Side-chain changes in an antibody Fv against a YpoC-like domain-containing protein

The target is a YpoC-like domain-containing protein from Sporosarcina: MNRFSKDLLKPYFEPWDNVKEAIEQMYEENNPGKIEQMEQSIQQYIQLLEYGGTEINDLTGKNEYILLPLNGSERLEFIKKQIHSRYAFVQLSALFDETRKKAARLSVTH

The starting Fv has a heavy chain (HC) and a light chain (LC), each numbered sequentially: VH: DVQLKQSGPGLVQPSQSLSITCTVSGFSLTSNLVHWVRQSPGKGLEWLGVIFTDGSTDYNAAFISRLTISKDNSKSQVFFKMNSLQANDTGIYYCGRSKFGPQLEYWGQGTSVTVSS VL: DIQMTQTTSSLSASLGDRVTISCRASQDIYGVLNWYQQKPDGTVKLLIYYASNLQSGVPSRFSGSGSGTDYSLTISNLEQEDIATYFCQQGYDDTATFGGGTKLEIK

Backbone model:
Amino acid sequence: MNRFSKDLLKPYFEPWDNVKEAIEQMYEENNPGKIEQMEQSIQQYIQLLEYGGTEINDLTGKNEYILLPLNGSERLEFIKKQIHSRYAFVQLSALFDETRKKAARLSVTH
Amino acid sequence: DVQLKQSGPGLVQPSQSLSITCTVSGFSLTSNLVHWVRQSPGKGLEWLGVIFTDGSTDYNAAFISRLTISKDNSKSQVFFKMNSLQANDTGIYYCGRSKFGPQLEYWGQGTSVTVSS
Amino acid sequence: DIQMTQTTSSLSASLGDRVTISCRASQDIYGVLNWYQQKPDGTVKLLIYYASNLQSGVPSRFSGSGSGTDYSLTISNLEQEDIATYFCQQGYDDTATFGGGTKLEIK
Repeated sequence: MNRFSKDLLKPYFEPWDNVKEAIEQMYEENNPGKIEQMEQSIQQYIQLLEYGGTEINDLTGKNEYILLPLNGSERLEFIKKQIHSRYAFVQLSALFDETRKKAARLSVTH
Repeated sequence: DVQLKQSGPGLVQPSQSLSITCTVSGFSLTSNLVHWVRQSPGKGLEWLGVIFTDGSTDYNAAFISRLTISKDNSKSQVFFKMNSLQANDTGIYYCGRSKFGPQLEYWGQGTSVTVSS
Repeated sequence: DIQMTQTTSSLSASLGDRVTISCRASQDIYGVLNWYQQKPDGTVKLLIYYASNLQSGVPSRFSGSGSGTDYSLTISNLEQEDIATYFCQQGYDDTATFGGGTKLEIK
């Protein structure tokens, strides 16, 4: 089974899919529980990236997560720094969506 | 080269609507945010709202009942519409681009709006 | 809402001077503070983000500092082109509030 198959990635996406609407509502209500939920979701996203593995970026010579979208390291840094704002939630949601699309492309071409 | 070019009226009558188009170049609306900010003599700079990459919006609570921000990604245009203008809505209206948050790295030239009685 | 206060509304200085503009938040904003320059013609530029990071293309004579509730913008070796109004903005919460501005004039 391809490591990027939908079945193998389901445990890494499902927790986010289950909580994302509740987190959005917490930001709308300025509920302090939003921070802990976002921290857990960031950790879940990192576990997804770790499962996807790394490859060497020919331009930088560094290992980079295969599933990390364009500018993903900068975007993760922003999310952590601005976790109190809805902008962090929107950005984390975008990262999950883009990683899902990237994994789908890699599962077909692998 | 990042640019935001604004169009729209200079004079508006009371109770009328204000419409401004922000035409962008040098970046994609599918990967960047556009904010609206106004500057008025009485209140200085006020953040009005933002349109996110997916087309969802967030508005300043004081304006939410009369403000609509929308966009057309294929035309690289963001639309600002505010209803029921009054004299205290006189000011300069800006669109601005950010990558992720409310840091507006690039601003439009501004649209001067006068609401005459 | 988080209130951003720039107590000095107008400031006069000579060419070559070192100028400091202050901004205070009504609560801790954890360094999520931006500085903007508005020229007399209405043109606005981002100068500093996250309190101390210089935006690309901004001269190195601009610098930012501060933490907690107290922040400052420093302009070293003041030049004629630095005639502008300077605004701080908190980006910590969704209200994105601006300070009232400090107008800088060359005497």

Every structure and every effect on binding described here is a computational prediction, not a measurement.

The first design carries HC F100M in CDR-H3 and is favored by the calculation over the starting Fv. The phenylalanine lies against target E74, R75, F78 and Q91. Methionine keeps all of these but E74, while HC V50 loses contact with target Y87. A flexible hydrophobic chain may fit this helical surface better than a rigid ring. This becomes the working design.

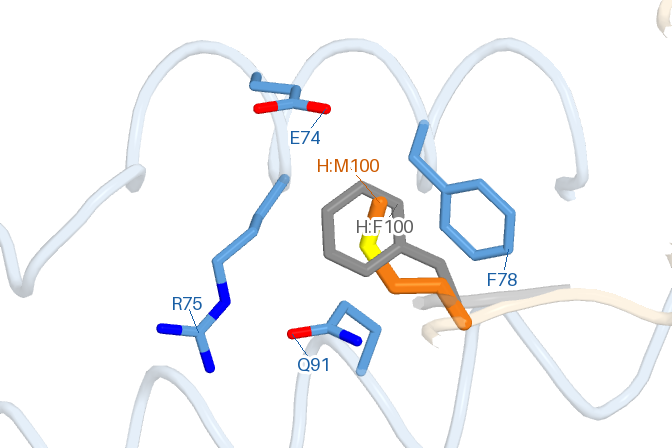
HC F100M is shown with the old side chain in gray, the new one in orange, and target E74, R75, F78 and Q91 in blue. Each close-up shows one of several predicted models, with close polar atoms joined by dashes; the text goes by what most predictions agree on, which may be fewer bonds.

The next design adds HC T53Y in CDR-H2 and LC Y92F in CDR-L3, and the calculation favors it. The threonine has no stable partner, whereas the longer tyrosine reaches target V90 and hydrogen-bonds to target Q91. LC F92 still rests against target H84 but, lacking a hydroxyl, gives up the hydrogen bond to it. The new contacts suggest a gain at HC 53, although this design cannot separate the changes. Both enter the working design.

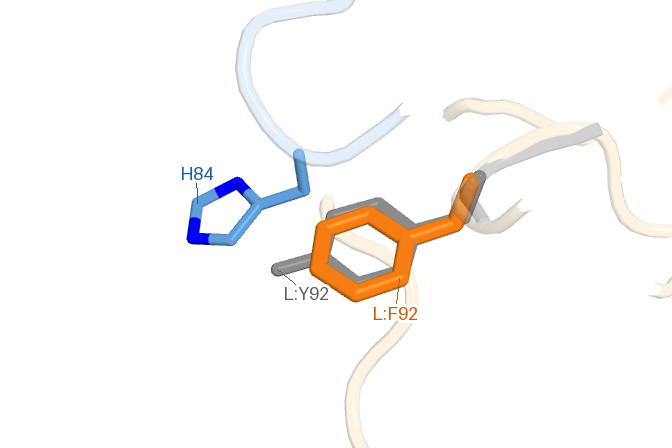
LC Y92F is shown beside target H84.

HC N32Y, in CDR-H1, leaves the prediction essentially unchanged. Neither asparagine nor tyrosine engages the target consistently, so the added ring appears to have nothing to cover. A salt bridge forms elsewhere, between HC K99 and target E74, without evident benefit. The change is not kept.

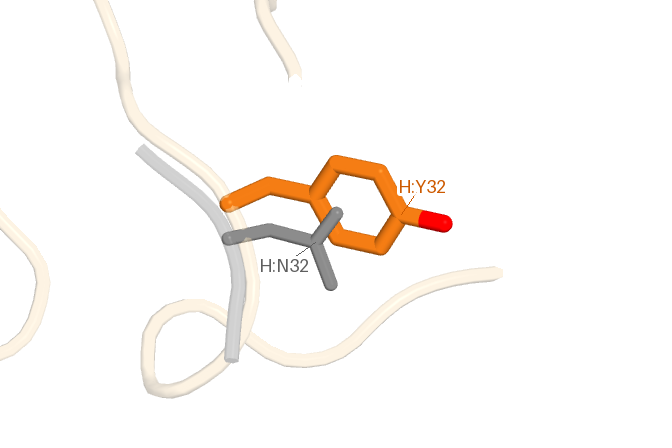
HC N32Y is shown with no target residue near enough to draw.

With HC P102F in CDR-H3, the design is disfavored. Both residues contact target Y87, but with phenylalanine present HC H35 loses Y87 and the HC T57 backbone loses its hydrogen bond to target R86. New hydrogen bonds from LC Y50 to target Q82 and from LC D94 to target S85 do not compensate, nor does contact between HC Y53 and target A94. The larger ring probably disturbs the fit around Y87, and proline stays.

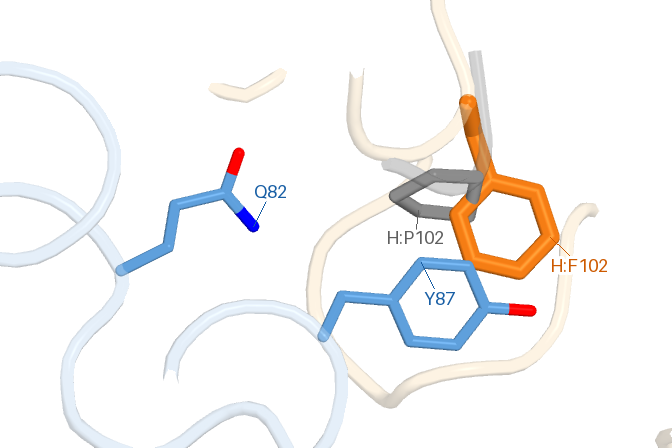
HC P102F is shown with target Q82 and Y87.

The calculation is indifferent to HC K99R in CDR-H3. Lysine makes no lasting contact in the working design, while arginine forms a salt bridge with target E74. Such a charge pair may recover little more than the cost of displacing water from it. The working design retains lysine.

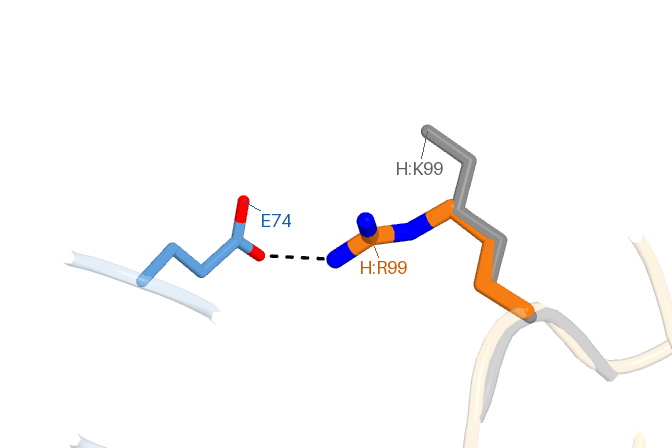
HC K99R is shown with target E74.

HC S31R, in CDR-H1, is neither favored nor disfavored. Serine has no persistent contact with the target, and arginine finds none despite its length and positive charge. The position seems to lie outside the interface, and the change is dropped.

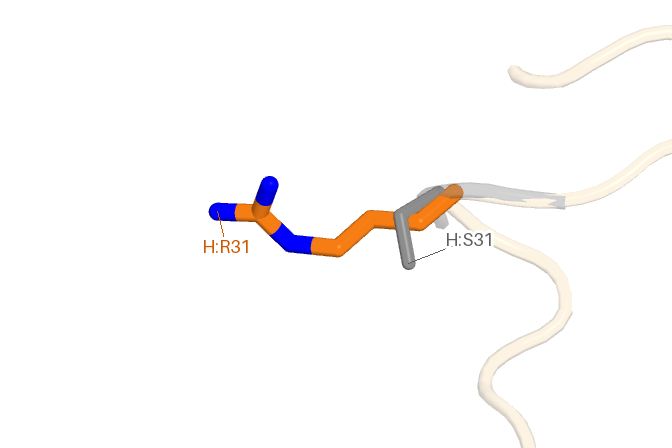
HC S31R is shown without target residues, none being close enough.

Combining HC N32Y with the reversion LC F92Y gives about the same result as the working design, which stands. HC Y32 again finds no partner, and LC Y92 regains the hydrogen bond to target H84 while keeping its ring contact. Since HC N32Y is neutral alone, the hydroxyl at LC 92 appears to matter little. This points to HC T53Y as the likely source of the earlier paired gain.

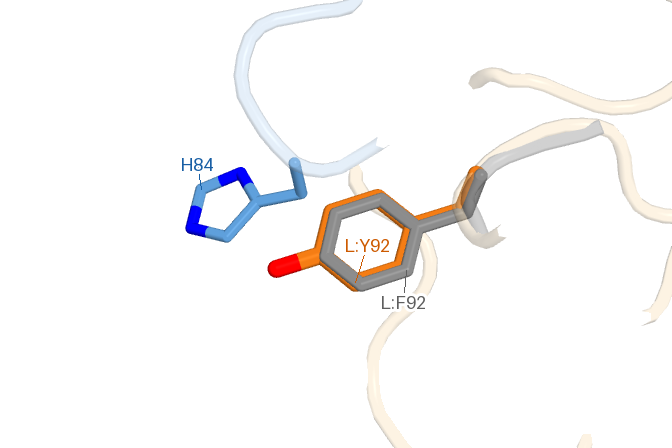
LC F92Y is shown beside target H84.

Reverting both HC M100F and LC F92Y is disfavored by the calculation. In the working design, methionine touches target E74, R75, F78 and Q91, and phenylalanine meets the same residues. LC Y92 bonds to target H84, and LC V32 and Y50 pick up target Q82, but the HC T57 backbone bond to target R86 disappears. Given the first design and the apparent tolerance at LC 92, the ring at HC 100 is the probable cause. Neither reversion is kept.

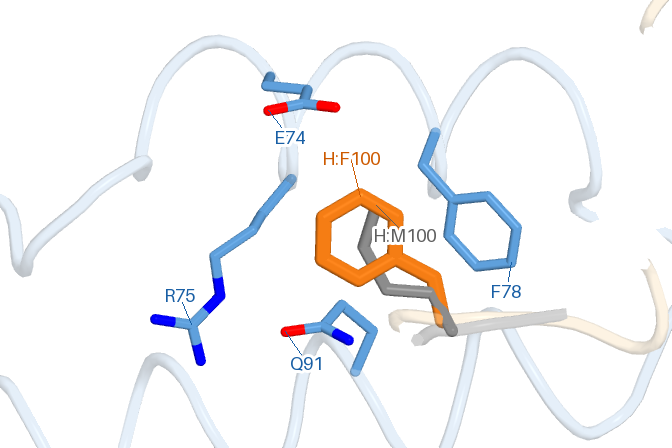
HC M100F is shown among target E74, R75, F78 and Q91.

A design with HC G101F in CDR-H3 and LC F92D is strongly disfavored and is set aside. Beforehand, the glycine only grazes target F78 and Y87, and LC F92 lies against target H84. Afterward the Fv cannot be placed reliably on the target, so no new contacts can be read. A ring may not fit where glycine sits, or aspartate may be a poor substitute for an aromatic surface, but the two effects cannot be separated.

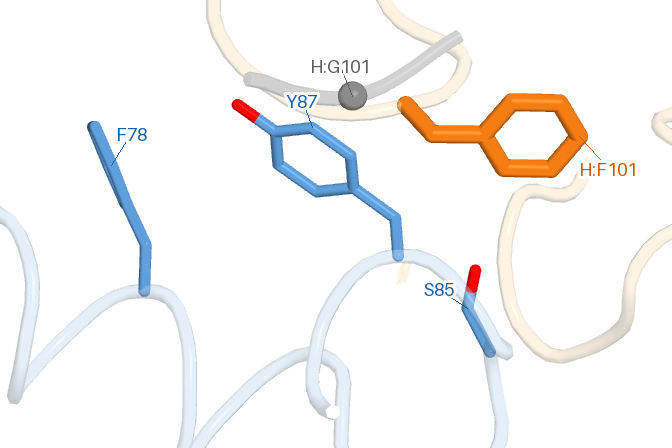
HC G101F is shown with target F78, S85 and Y87.

LC Y50D in CDR-L2, together with LC G91F in CDR-L3, is disfavored. Aspartate replaces the tyrosine's packing against target K81 with a salt bridge. Phenylalanine contacts target F78, Q82 and Y87, but the backbone hydrogen bond that glycine makes to Q82 is gone. Elsewhere, HC Y53, LC V32 and LC D94 gain target A94, Q82 and S85, respectively. The lost bond or the lost ring beside K81 may outweigh these additions, and neither change is adopted.

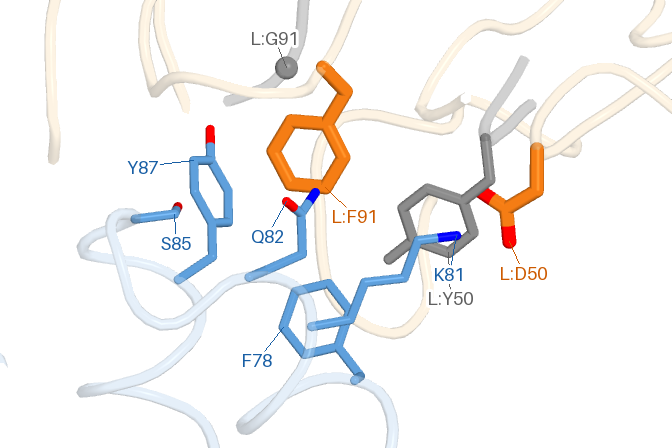
LC G91F and LC Y50D are shown with target F78, K81, Q82, S85 and Y87.

LC G91A makes no appreciable difference to the calculation. Alanine preserves the backbone hydrogen bond to target Q82 and adds no contact. There appears to be room for a methyl group but no reward for it, so the working design keeps glycine.

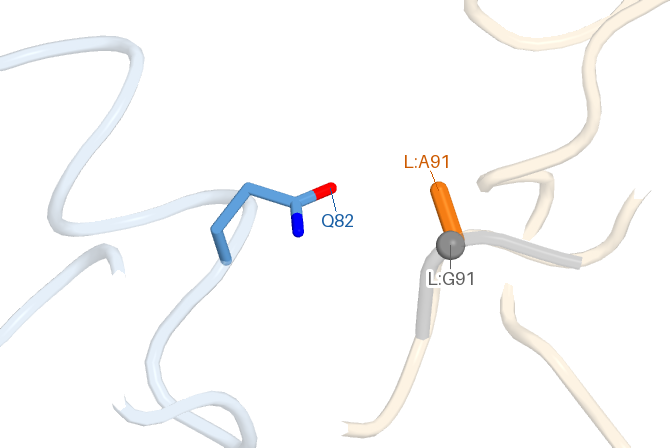
LC G91A is shown beside target Q82.

When HC H35F in CDR-H1 is paired with HC P102M, the design is strongly disfavored. Both positions still contact target Y87, yet the backbone hydrogen bonds from HC T57 to target R86 and from LC G91 to target Q82 are lost. HC Y53, HC K99 and LC V32 gain target A94, E74 and Q82, respectively. Extra bulk around Y87 plausibly shifts the Fv enough to break those bonds, which depend on close alignment. Both changes are discarded.

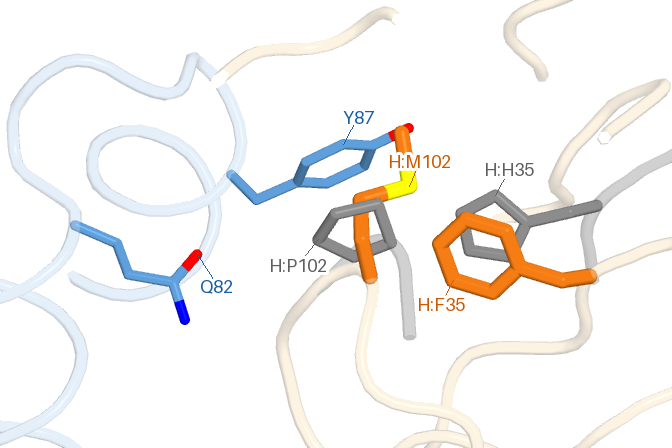
HC P102M and HC H35F are shown with target Q82 and Y87.

LC D93N, in CDR-L3, comes out level with the working design. Aspartate only brushes target S85, and asparagine makes similarly marginal contact with target S85 and Y87. The negative charge seems unimportant here, and the change is not carried forward.

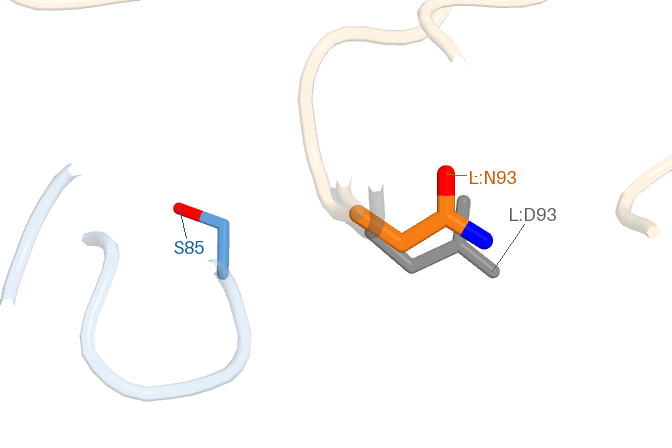
LC D93N is shown beside target S85.

HC M100F with LC S52D in CDR-L2 is disfavored by the calculation. Phenylalanine holds target E74, R75 and F78 but loses Q91, and the HC T57 bond to target R86 is lost as HC K99 pairs with target E74. LC 52 has no stable contact as either serine or aspartate, which again suggests HC 100 as the cause. The working design is unaltered.

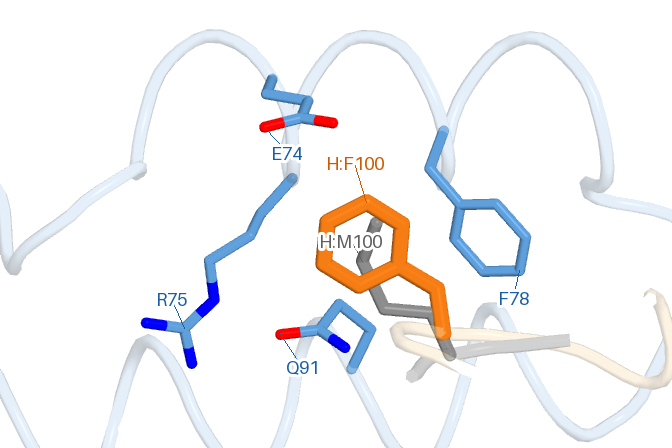
HC M100F is shown with target E74, R75, F78 and Q91.

LC Y30D in CDR-L1, together with LC Y50H, is favored. LC Y30 has no regular partner, whereas D30 hydrogen-bonds through its backbone to target K81. Histidine preserves the ring contact with K81 and adds a hydrogen bond to target Q82, and LC V32 also settles against K81. A compact polar ring may suit this lysine and glutamine pair, and a nearby carboxylate may complement the lysine's charge. Neither change is tested alone, and both join the working design.

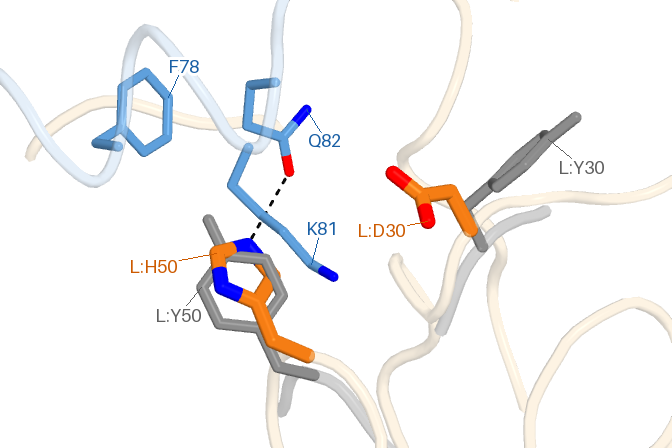
LC Y50H and LC Y30D are shown with target F78, K81 and Q82.

The pair HC G101A and LC G91P is strongly disfavored. Alanine turns the glycine's glancing approach to target F78 into a full contact, and proline retains the backbone bond to target Q82. HC V50 gains target Y87, and LC V32 gains Q82. These contacts do not explain the result. Glycine permits backbone angles that other residues resist, so strain in either loop is possible. Both glycines stay.

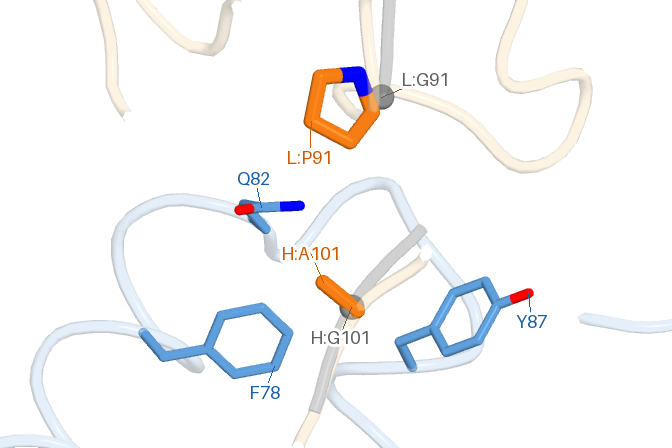
HC G101A and LC G91P are shown with target F78, Q82 and Y87.

Applied to the updated working design, HC M100F and LC F92Y are disfavored and are not kept. Phenylalanine meets target E74, R75, F78 and Q91 just as methionine does, and tyrosine restores the hydrogen bond to target H84. The contacts alone give no reason for the loss, but it agrees with every other comparison of the two residues at HC 100.

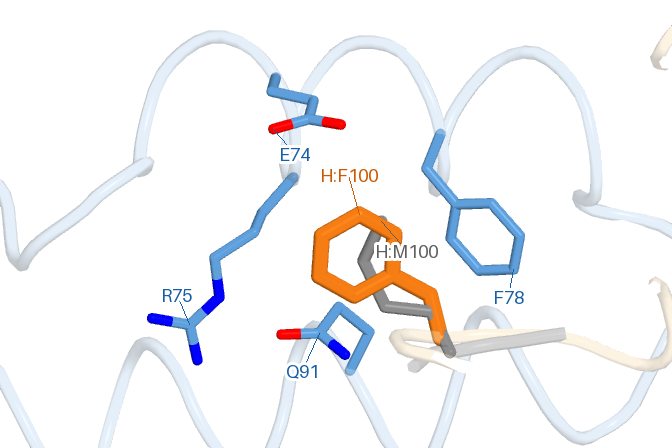
HC M100F is shown against target E74, R75, F78 and Q91.

The best design overall carries HC T53Y and F100M with LC Y30D, Y50H and Y92F. The calculation strongly favors it over the starting Fv, and its interface is predicted with confidence.

Its sequence is: VH: DVQLKQSGPGLVQPSQSLSITCTVSGFSLTSNLVHWVRQSPGKGLEWLGVIFYDGSTDYNAAFISRLTISKDNSKSQVFFKMNSLQANDTGIYYCGRSKMGPQLEYWGQGTSVTVSS VL: DIQMTQTTSSLSASLGDRVTISCRASQDIDGVLNWYQQKPDGTVKLLIYHASNLQSGVPSRFSGSGSGTDYSLTISNLEQEDIATYFCQQGFDDTATFGGGTKLEIK

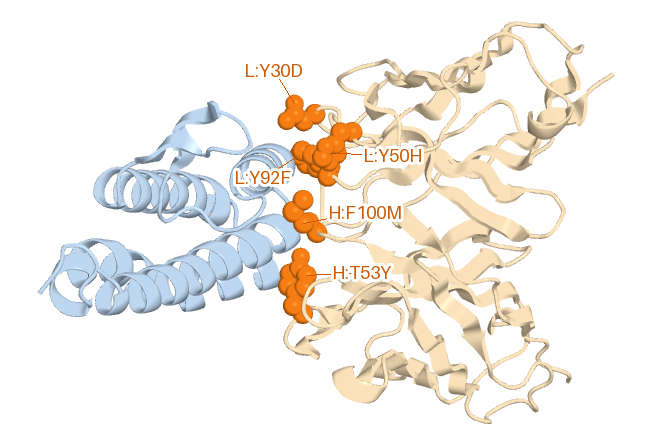
The final complex is shown with the target in pale blue, the Fv in pale orange and the changed side chains as orange spheres.

Against this target, the predictions favor a heavy chain that fits closely around target F78, Y87 and V90. HC L33, H35, F52 and P102 surround Y87. Flexible methionine is preferred to phenylalanine at HC 100, over target R75 and F78, and tyrosine at HC 53 supplies both a ring for target V90 and a hydrogen bond to target Q91. On the light chain, they favor polar partners for target K81 and Q82, provided by D30 and H50 together and by the backbone of a small residue, glycine or alanine, at LC 91. Either phenylalanine or tyrosine serves at LC 92 against target H84, while LC D94 bonds to the backbone of target R86.

The predictions argue against added bulk around target Y87, most clearly at HC 102. Designs that replace HC G101, or put phenylalanine or proline at LC 91 or aspartate at LC 50 or 92, are also disfavored, although these changes appear only in pairs. Larger side chains at HC 31 and 32 and a salt bridge to target E74 bring no predicted gain, and extra contacts do not by themselves improve predicted binding.